The target is glutaredoxin-3 from Cacopsylla melanoneura, or possibly one domain of it.

Target sequence: MSVVQITAEPDVEKYAKDKTAVIHFFADWSEECKHMNKLFDELSKDTKYGQIVFAQCVAEDLPKLSLNYKVSAVPTFIILKNLKAVDRVEGADPESLEKKLLQQLNSPTAPTQPLVDPKKALDERLVKLMNRHKVMIFMKGDRNQPRCGFSKTLIQILNETCVPYDTFDILQDDEVRQGLKIYSNWPTYPQVYVKGELIGGLDIIAELKATGELVPTLDPDMKP

Starting binder sequence: SGGRRLSRGEAERVFEEMVEELFALVELPRDPRLEEELRELFFRIERQNADQPEAMIIISFTFFKEFLEQEKRKAERAAANQ

Backbone model:
Amino acid sequence: MSVVQITAEPDVEKYAKDKTAVIHFFADWSEECKHMNKLFDELSKDTKYGQIVFAQCVAEDLPKLSLNYKVSAVPTFIILKNLKAVDRVEGADPESLEKKLLQQLNSPTAPTQPLVDPKKALDERLVKLMNRHKVMIFMKGDRNQPRCGFSKTLIQILNETCVPYDTFDILQDDEVRQGLKIYSNWPTYPQVYVKGELIGGLDIIAELKATGELVPTLDPDMKP
Amino acid sequence: SGGRRLSRGEAERVFEEMVEELFALVELPRDPRLEEELRELFFRIERQNADQPEAMIIISFTFFKEFLEQEKRKAERAAANQ
């Protein structure tokens, strides 16, 4: 059986429902993926693995799928049973890939459940961070050393208001950096939160300043 | 929040910010050839995923960082073999 192409998220269910499958997440620019592609094709034709569906996808073309399986580097191989991820290989490691595929052929039962819900844990952490202060800024760098022009300009505007605020340097924490964009459905930094609600980034703060609405927005409970 | 689509202008600003951030983070000199390759990749991804802007941006950043790290290693190997 040849390697199937996953070009859309529903293709995973289409090809792997009720089966053991391995998905190779790759990128065309990766030299390590070029070497592993040849091995992967050879394994897909080996009768030893005839019960396994071999699939591949360009990781960056399917962002939601890559995030769902926590694929952060290429090559990555995700092994599925009954559409549930049961194992993975990160990096160009032929020996590990073959070993783990054999392990799944000898294991007729998929794991029943995960031990921890990492999305729930991350969401709870993000809520705590955005409520760490009434006005909470997620930015590149800290308030004393902003690391991008947008963050620097934002801090200058906020300092002029004399409204107290706290900051979080997203450059120090990739989990927060990635997770907060998803949680807030806001794709850029800096991000400004007031009482746990996203107000926006620099453009919105600058607009609120220009209309005289900035201070009331940052401190809705403060009397003039 | 909801599944808001990025406008083309917003996508251009995201790309420009991403490039500035990535070259600084990887500690690689700005290179117009590499920037053009990243631009082609970004807007290919954007065309296919405009209704998923958060996932698109996160994944683009993640894999473009890896791309630049590989280019940096290639340049370092070439210099070491001179």
């Amino acid at each position: 059986m040849s390697v199937v192409q996953i070009t859309a998220e529903p293709d995973v269910e289409k090809y792997a429902k009720d089966k053991t499958a391995v998905i190779h997440f790759f990128a065309d620019w990766s030299e390590e993926c070029k070497h592993m592609n040849k091995l992967f094709d050879e394994l897909s034709k080996d009768t030893k693995y005839g019960q396994i569906v071999f699939a591949q996808c360009v990781a960056e073309d399917l962002p939601k799928l890559s995030l769902n399986y926590k694929v952060s580097a290429v090559p990555t191989f995700i092994i599925l049973k009954n559409l549930k991820a049961v194992d993975r290989v990160e990096g160009a490691d032929p020996e590990s890939l073959e070993k783990k595929l054999l392990q799944q052929l000898n294991s007729p039962t998929a794991p029943t459940q995960p031990l921890v819900d990492p999305k729930k844990a991350l969401d709870e952490r993000l809520v705590k961070l955005m409520n760490r202060h009434k006005v909470m800024i997620f930015m590149k760098g800290d308030r004393n050393q902003p690391r991008c022009g947008f963050s620097k300009t934002l801090i200058q505007i906020l300092n002029e208001t004399c409204v107290p605020y706290d900051t979080f340097d997203i450059l120090q924490d990739d989990e927060v950096r990635q997770g907060l964009k998803i949680y807030s459905n806001w794709p850029t930094y800096p991000q400004v939160y007031v009482k746990g609600e996203l107000i926006g980034g620099l453009d919105i703060i600058a607009e609120l300043k220009a209309t005289g609405e900035l201070v009331p927005t940052l401190d809705p409970d403060m009397k003039p | 929040s909801g599944g808001r689509r990025l406008s083309r202008g917003e996508a251009e600003r995201v790309f420009e910010e991403m490039v500035e951030e990535l070259f600084a983070l990887v500690e690689l000199p700005r290179d117009p050839r590499l920037e053009e390759e990243l631009r082609e990749l970004f807007f290919r991804i954007e065309r296919q995923n405009a209704d998923q802007p958060e996932a698109m941006i996160i994944i683009s950043f993640t894999f473009f960082k890896e791309f630049l790290e590989q280019e940096k290693r290639k340049a370092e190997r070439a210099a070491a073999n001179q």

All structures and outcomes here are computed predictions, and none has been checked by experiment.

## Variant 1: Glu20 to alanine

Problem: The binder's Glu20, in helix 1, has no steady contact with the target. What does alanine in its place do?

Solution: Predicted affinity increases, and this variant becomes the parent sequence. Ala20 makes no steady contact either, and the binder's Glu21 loses its salt bridge to the target's Lys140, so the contacts don't explain the gain.

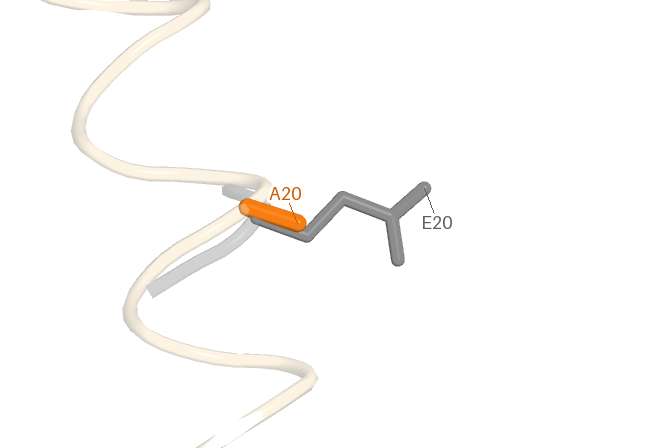
Alanine in place of Glu20, with the old side chain gray and the new one orange; target residues, blue in these close-ups, are too distant to appear here. Only one of the repeated predictions is pictured each time, with dashes for its possible hydrogen bonds; the text goes by what most predictions agree on, which may be fewer bonds.

## Variant 2: Phe67 to methionine

Problem: Phe67, in binder helix 3, rests against the target's Trp29. How does methionine in its place fare?

Solution: The modelled interaction gets weaker. Met67 still reaches Trp29, but the binder's Gln70 loses its hydrogen bonds to the backbone of target residues Trp29 and Glu31. A rigid aromatic ring may steady this region better than a flexible chain.

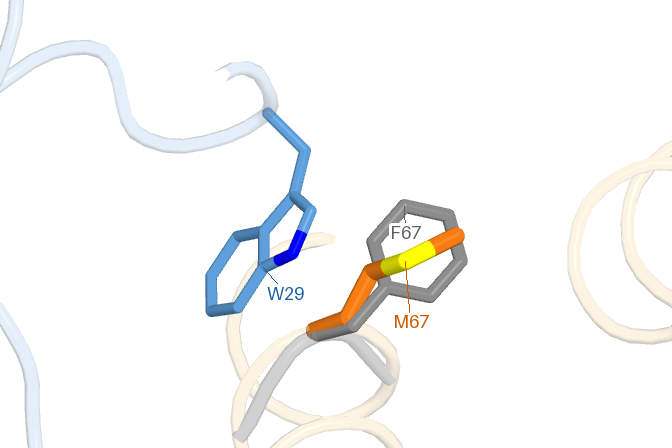
Methionine in place of Phe67, beside the target's Trp29.

## Variant 3: Leu41 to arginine

Problem: Leu41, in binder helix 2, only grazes the target's Trp29 and Glu60. What happens with arginine in its place?

Solution: This variant is expected to be a stronger binder and is the new parent sequence. Arg41 lies against Trp29 and forms a salt bridge with Glu60. Its length and positive charge probably suit an acidic neighbor that leucine cannot pair with.

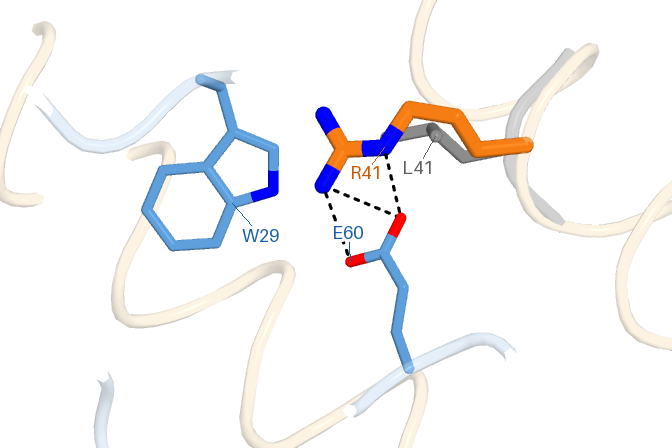
Arginine in place of Leu41, with the target's Trp29 and Glu60.

## Variant 4: Phe63 to histidine

Problem: Phe63, in binder helix 3, nestles among the target's Ala59, Glu60, Val71, Ser72, Ala73 and Val74. What about histidine in its place?

Solution: Predicted affinity decreases. His63 hydrogen-bonds to the Val71 backbone, but packs only against Val71 and Ala73, and the binder shifts. A polar ring seems a poor match for this largely nonpolar patch.

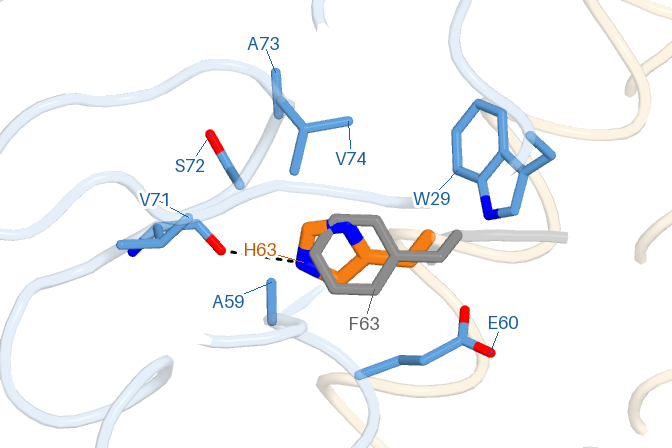
Histidine in place of Phe63, with the target's Ala59, Glu60 and Val71 through Val74.

## Variant 5: Phe63 to lysine

Problem: What does lysine in place of the binder's Phe63 do at that same patch, which includes the target's Glu60?

Solution: The modelled interaction gets far weaker, and no reliable binding arrangement emerges. There are no new contacts to inspect, but burying a charge among alanines and valines is probably costly, even with a glutamate nearby.

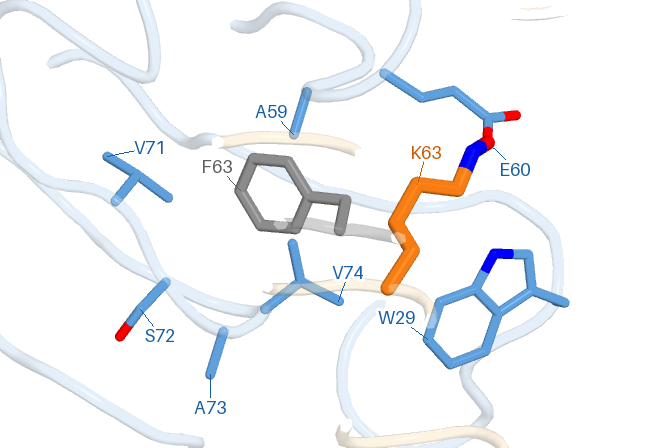
Lysine in place of Phe63, with the target's Ala59, Glu60 and Val71 through Val74.

## Variant 6: Phe64 to glutamate

Problem: Phe64, in binder helix 3, just brushes the target's Glu60. What follows from glutamate in its place?

Solution: Predicted affinity is about the same, and the parent sequence stays. Glu64 puts a like charge near Glu60, which loses its salt bridge to the binder's Arg44. New contacts elsewhere, including a bridge from the binder's Glu21 to the target's Lys181, may compensate.

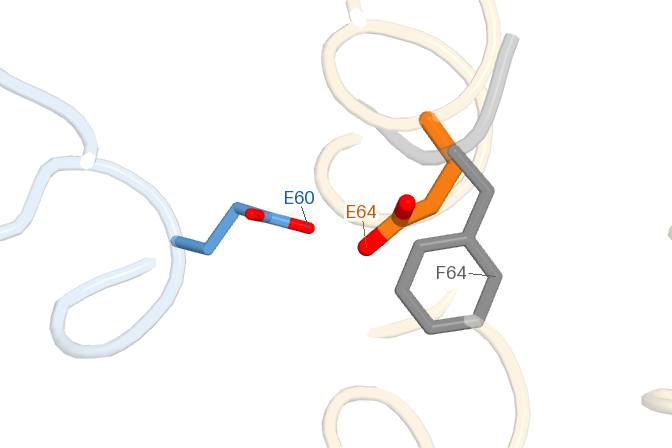
Glutamate in place of Phe64, near the target's Glu60.

## Variant 7: Arg41 to asparagine

Problem: The binder's Arg41 touches the target's Trp29 and pairs with Glu60. How does asparagine in its place compare?

Solution: It is inferior by the score. Asn41 has no steady target contact, the binder shifts, and its Arg44 and Ile59 also let go of Glu60. Asparagine likely lacks both the reach and the charge needed here.

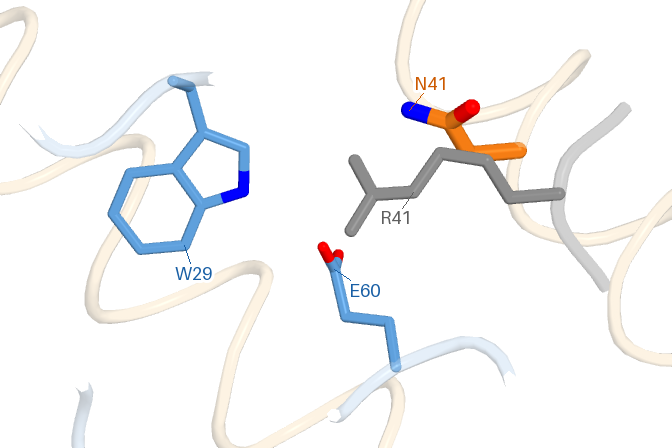
Asparagine in place of Arg41, with the target's Trp29 and Glu60.

## Variant 8: Glu17 to arginine

Problem: In the parent sequence, Glu17 of helix 1 has no lasting target contact. What does reversing its charge, with arginine in its place, do?

Solution: The modelled interaction is about as strong as before, so the change is not kept. The binder shifts, but Arg17 finds no steady partner, which may be why its charge matters little.

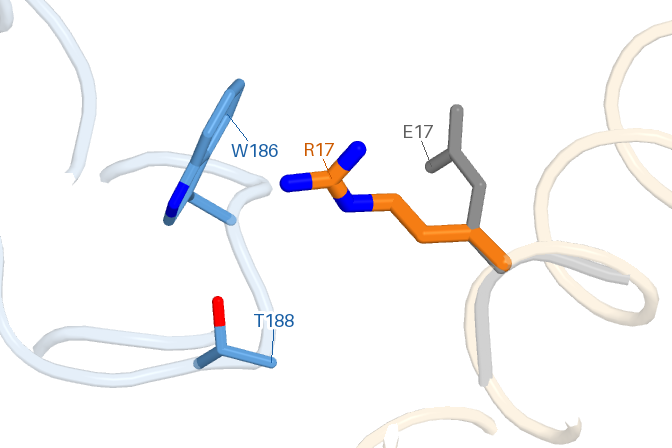
Arginine in place of Glu17, with the target's Trp186 and Thr188.

## Variant 9: Glu66 to glutamine

Problem: Glu66, in binder helix 3, packs against the target's Trp29 and Ala73 and hydrogen-bonds to the Val74 backbone. What about glutamine in its place?

Solution: Predicted affinity increases, making this the parent sequence. Gln66 has the same contacts, so they alone don't account for the gain. Possibly a neutral amide is easier to draw out of water and tuck against these uncharged residues.

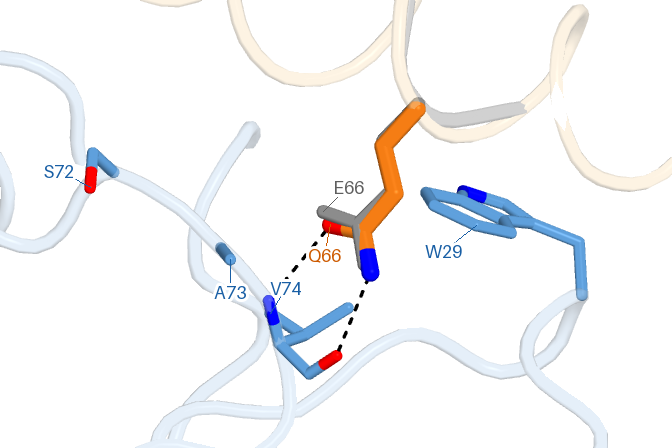
Glutamine in place of Glu66, with the target's Trp29, Ser72, Ala73 and Val74.

## Variant 10: Arg41 to histidine

Problem: The binder's Arg41 now contacts the target through its salt bridge to Glu60. How does histidine in its place fare?

Solution: A weaker binder is expected. His41 only skims the target's Trp29 and Glu60, and the binder's Arg44 loses its Glu60 bridge too. Being shorter and mostly neutral, histidine probably cannot replace the ion pair.

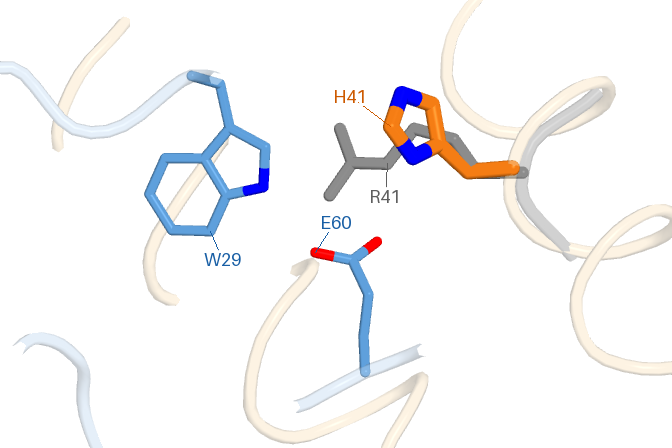
Histidine in place of Arg41, with the target's Trp29 and Glu60.

## Variant 11: Arg41 to proline

Problem: What does proline do in place of the binder's Arg41, the helix 2 partner of the target's Glu60?

Solution: The modelled interaction weakens. Pro41 hardly reaches Glu60, and the binder's Ile58 comes away from the target's Leu67. The missing salt bridge is again the likely cause, and proline may also strain the helix.

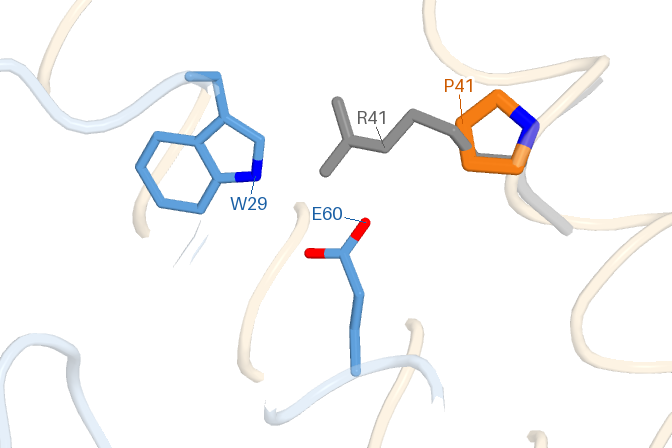
Proline in place of Arg41, with the target's Trp29 and Glu60.

## Variant 12: Gln52 to methionine

Problem: Gln52, in the loop between binder helices 2 and 3, leans on the target's Lys64. What happens with methionine in its place?

Solution: Predicted affinity hardly moves, and the parent sequence is retained. Met52 keeps Lys64 and adds the target's Pro118 and Lys119, while the binder's Glu21 gains bridges to the target's Arg177 and Lys181. These peripheral contacts apparently add little.

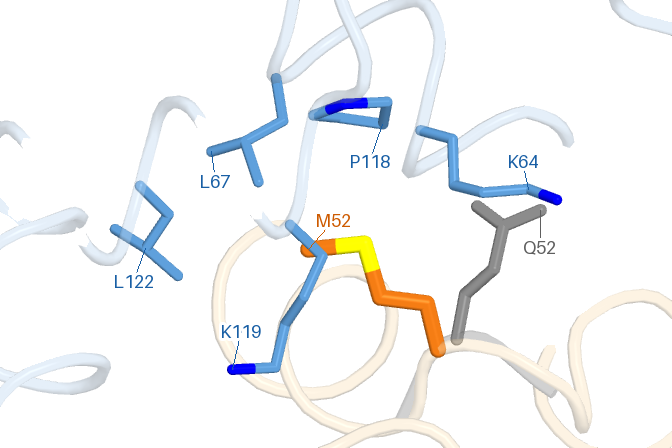
Methionine in place of Gln52, with the target's Lys64, Leu67, Pro118, Lys119 and Leu122.

## Variant 13: Arg44 to lysine

Problem: Arg44, in binder helix 2, forms salt bridges with the target's Glu60 and Asp61. How does lysine in its place compare?

Solution: The two are about level by the score, so arginine stays. Lys44 bridges only to Asp61. That may be enough while the binder's Arg41 still pairs with Glu60.

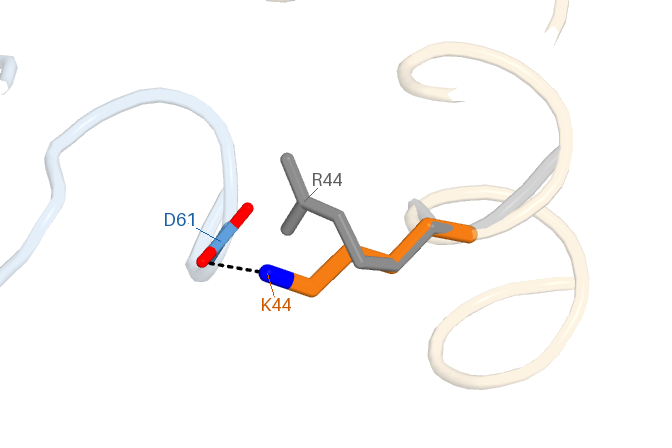
Lysine in place of Arg44, beside the target's Asp61.

## Variant 14: Ile59 to glutamate

Problem: Ile59, in binder helix 3, sits against the target's Glu60, Pro63, Ser66 and Leu67. What does glutamate in its place do?

Solution: Predicted affinity is essentially unchanged, and the change is set aside. Glu59 keeps all those contacts except Glu60. Perhaps its carbon stem does the packing while the charged tip stays in water.

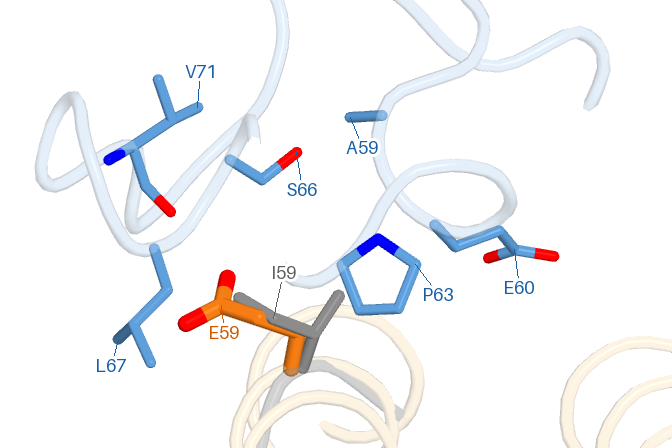
Glutamate in place of Ile59, with the target's Glu60, Pro63, Ser66 and Leu67.

## Variant 15: Phe64 to leucine

Problem: The binder's Phe64 has only a glancing contact with the target's Glu60. What about leucine in its place?

Solution: Predicted affinity decreases. Leu64 has no steady target contact, while the binder's Arg41 gains a bridge to the target's Asp28. The contacts don't explain why leucine is penalized where glutamate is tolerated.

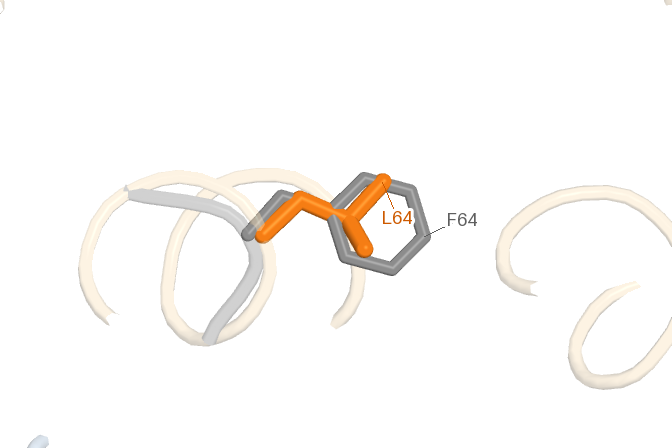
Leucine in place of Phe64, with no target residue near enough to draw.

## Variant 16: Phe63 to leucine

Problem: The binder's Phe63 covers the target's Ala59, Glu60 and Val71 through Val74. What follows from leucine in its place?

Solution: This variant is expected to bind about as well as the parent sequence, which is kept. Leu63 touches just Ala59, Glu60 and Ala73. Alongside the histidine and lysine results, this suggests that being nonpolar matters more here than having a ring.

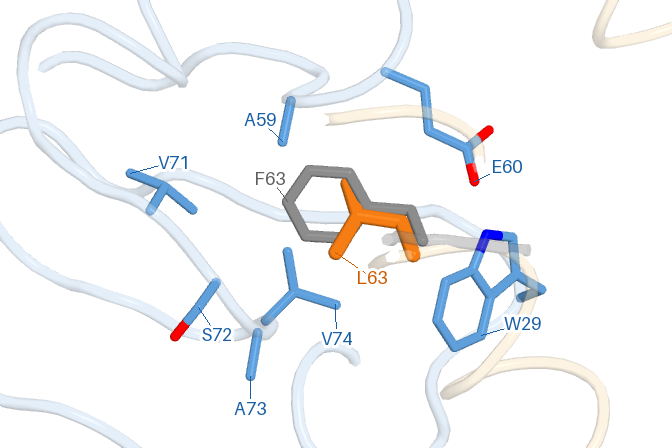
Leucine in place of Phe63, with the target's Ala59, Glu60 and Val71 through Val74.

## Variant 17: Asn49 to isoleucine

Problem: Asn49, in the loop after binder helix 2, hydrogen-bonds to the backbone of the target's Asp61 and touches Pro63. How does isoleucine in its place fare?

Solution: The modelled interaction gets weaker. Ile49 meets the target's Pro63 and Lys64, but its side chain cannot hydrogen-bond. The binder's Gln48 takes over that bond, while Arg44 and Ile45 lose the target's Glu60. Asparagine may hold this region in a better position.

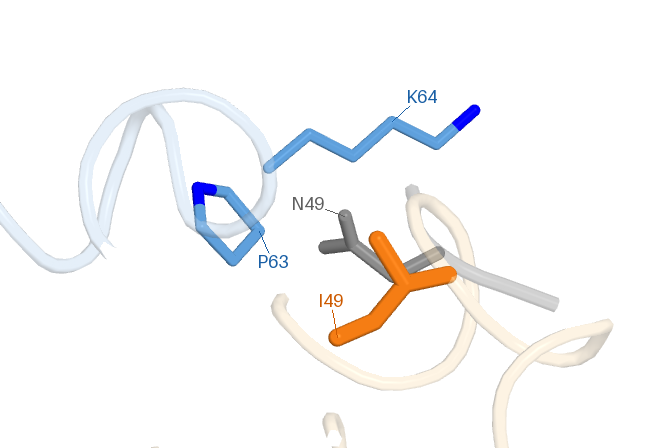
Isoleucine in place of Asn49, with the target's Pro63 and Lys64.

## Variant 18: Gln52 to aspartate

Problem: The binder's Gln52 rests on the target's positively charged Lys64. What does aspartate in its place do?

Solution: Predicted affinity stays about level, and glutamine is retained. Asp52 touches the target's Lys64 and Lys119, though it is the binder's Asp51 that gains a salt bridge to Lys64. As with methionine, this loop position seems forgiving.

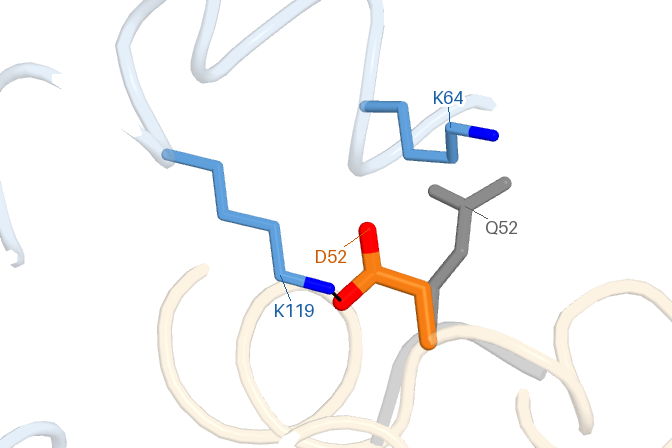
Aspartate in place of Gln52, with the target's Lys64 and Lys119.

## What the target wants

The best design is variant 9, with alanine in place of Glu20, arginine in place of Leu41 and glutamine in place of Glu66. It is expected to be a far stronger binder than the starting design, and its interface is predicted with confidence.

Final binder sequence: SGGRRLSRGEAERVFEEMVAELFALVELPRDPRLEEELRERFFRIERQNADQPEAMIIISFTFFKQFLEQEKRKAERAAANQ

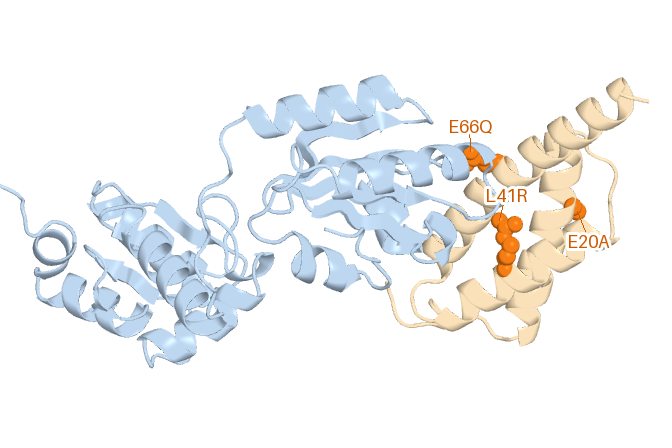
The final complex, with the target pale blue, the binder pale orange and the changed side chains as orange spheres.

The predictions favor an interface carried by binder helices 2 and 3 and the loop between them. Facing the target's acidic Glu60 and Asp61, they favor arginine at binder position 41 and either arginine or lysine at 44. Asparagine at 49 suits the backbone of the target's Asp61.

On helix 3, they favor nonpolar phenylalanine or leucine at 63, against the patch around the target's Ala59 and Ala73. Beside the target's Trp29, glutamine is preferred to glutamate at binder position 66, and phenylalanine to methionine at 67. Binder positions 17, 52 and 59 tolerate the changes tried, and alanine is favored at 20 for reasons that remain unclear.

The predictions argue against histidine and especially lysine at binder position 63, short or uncharged side chains at 41, isoleucine at 49 and leucine at 64.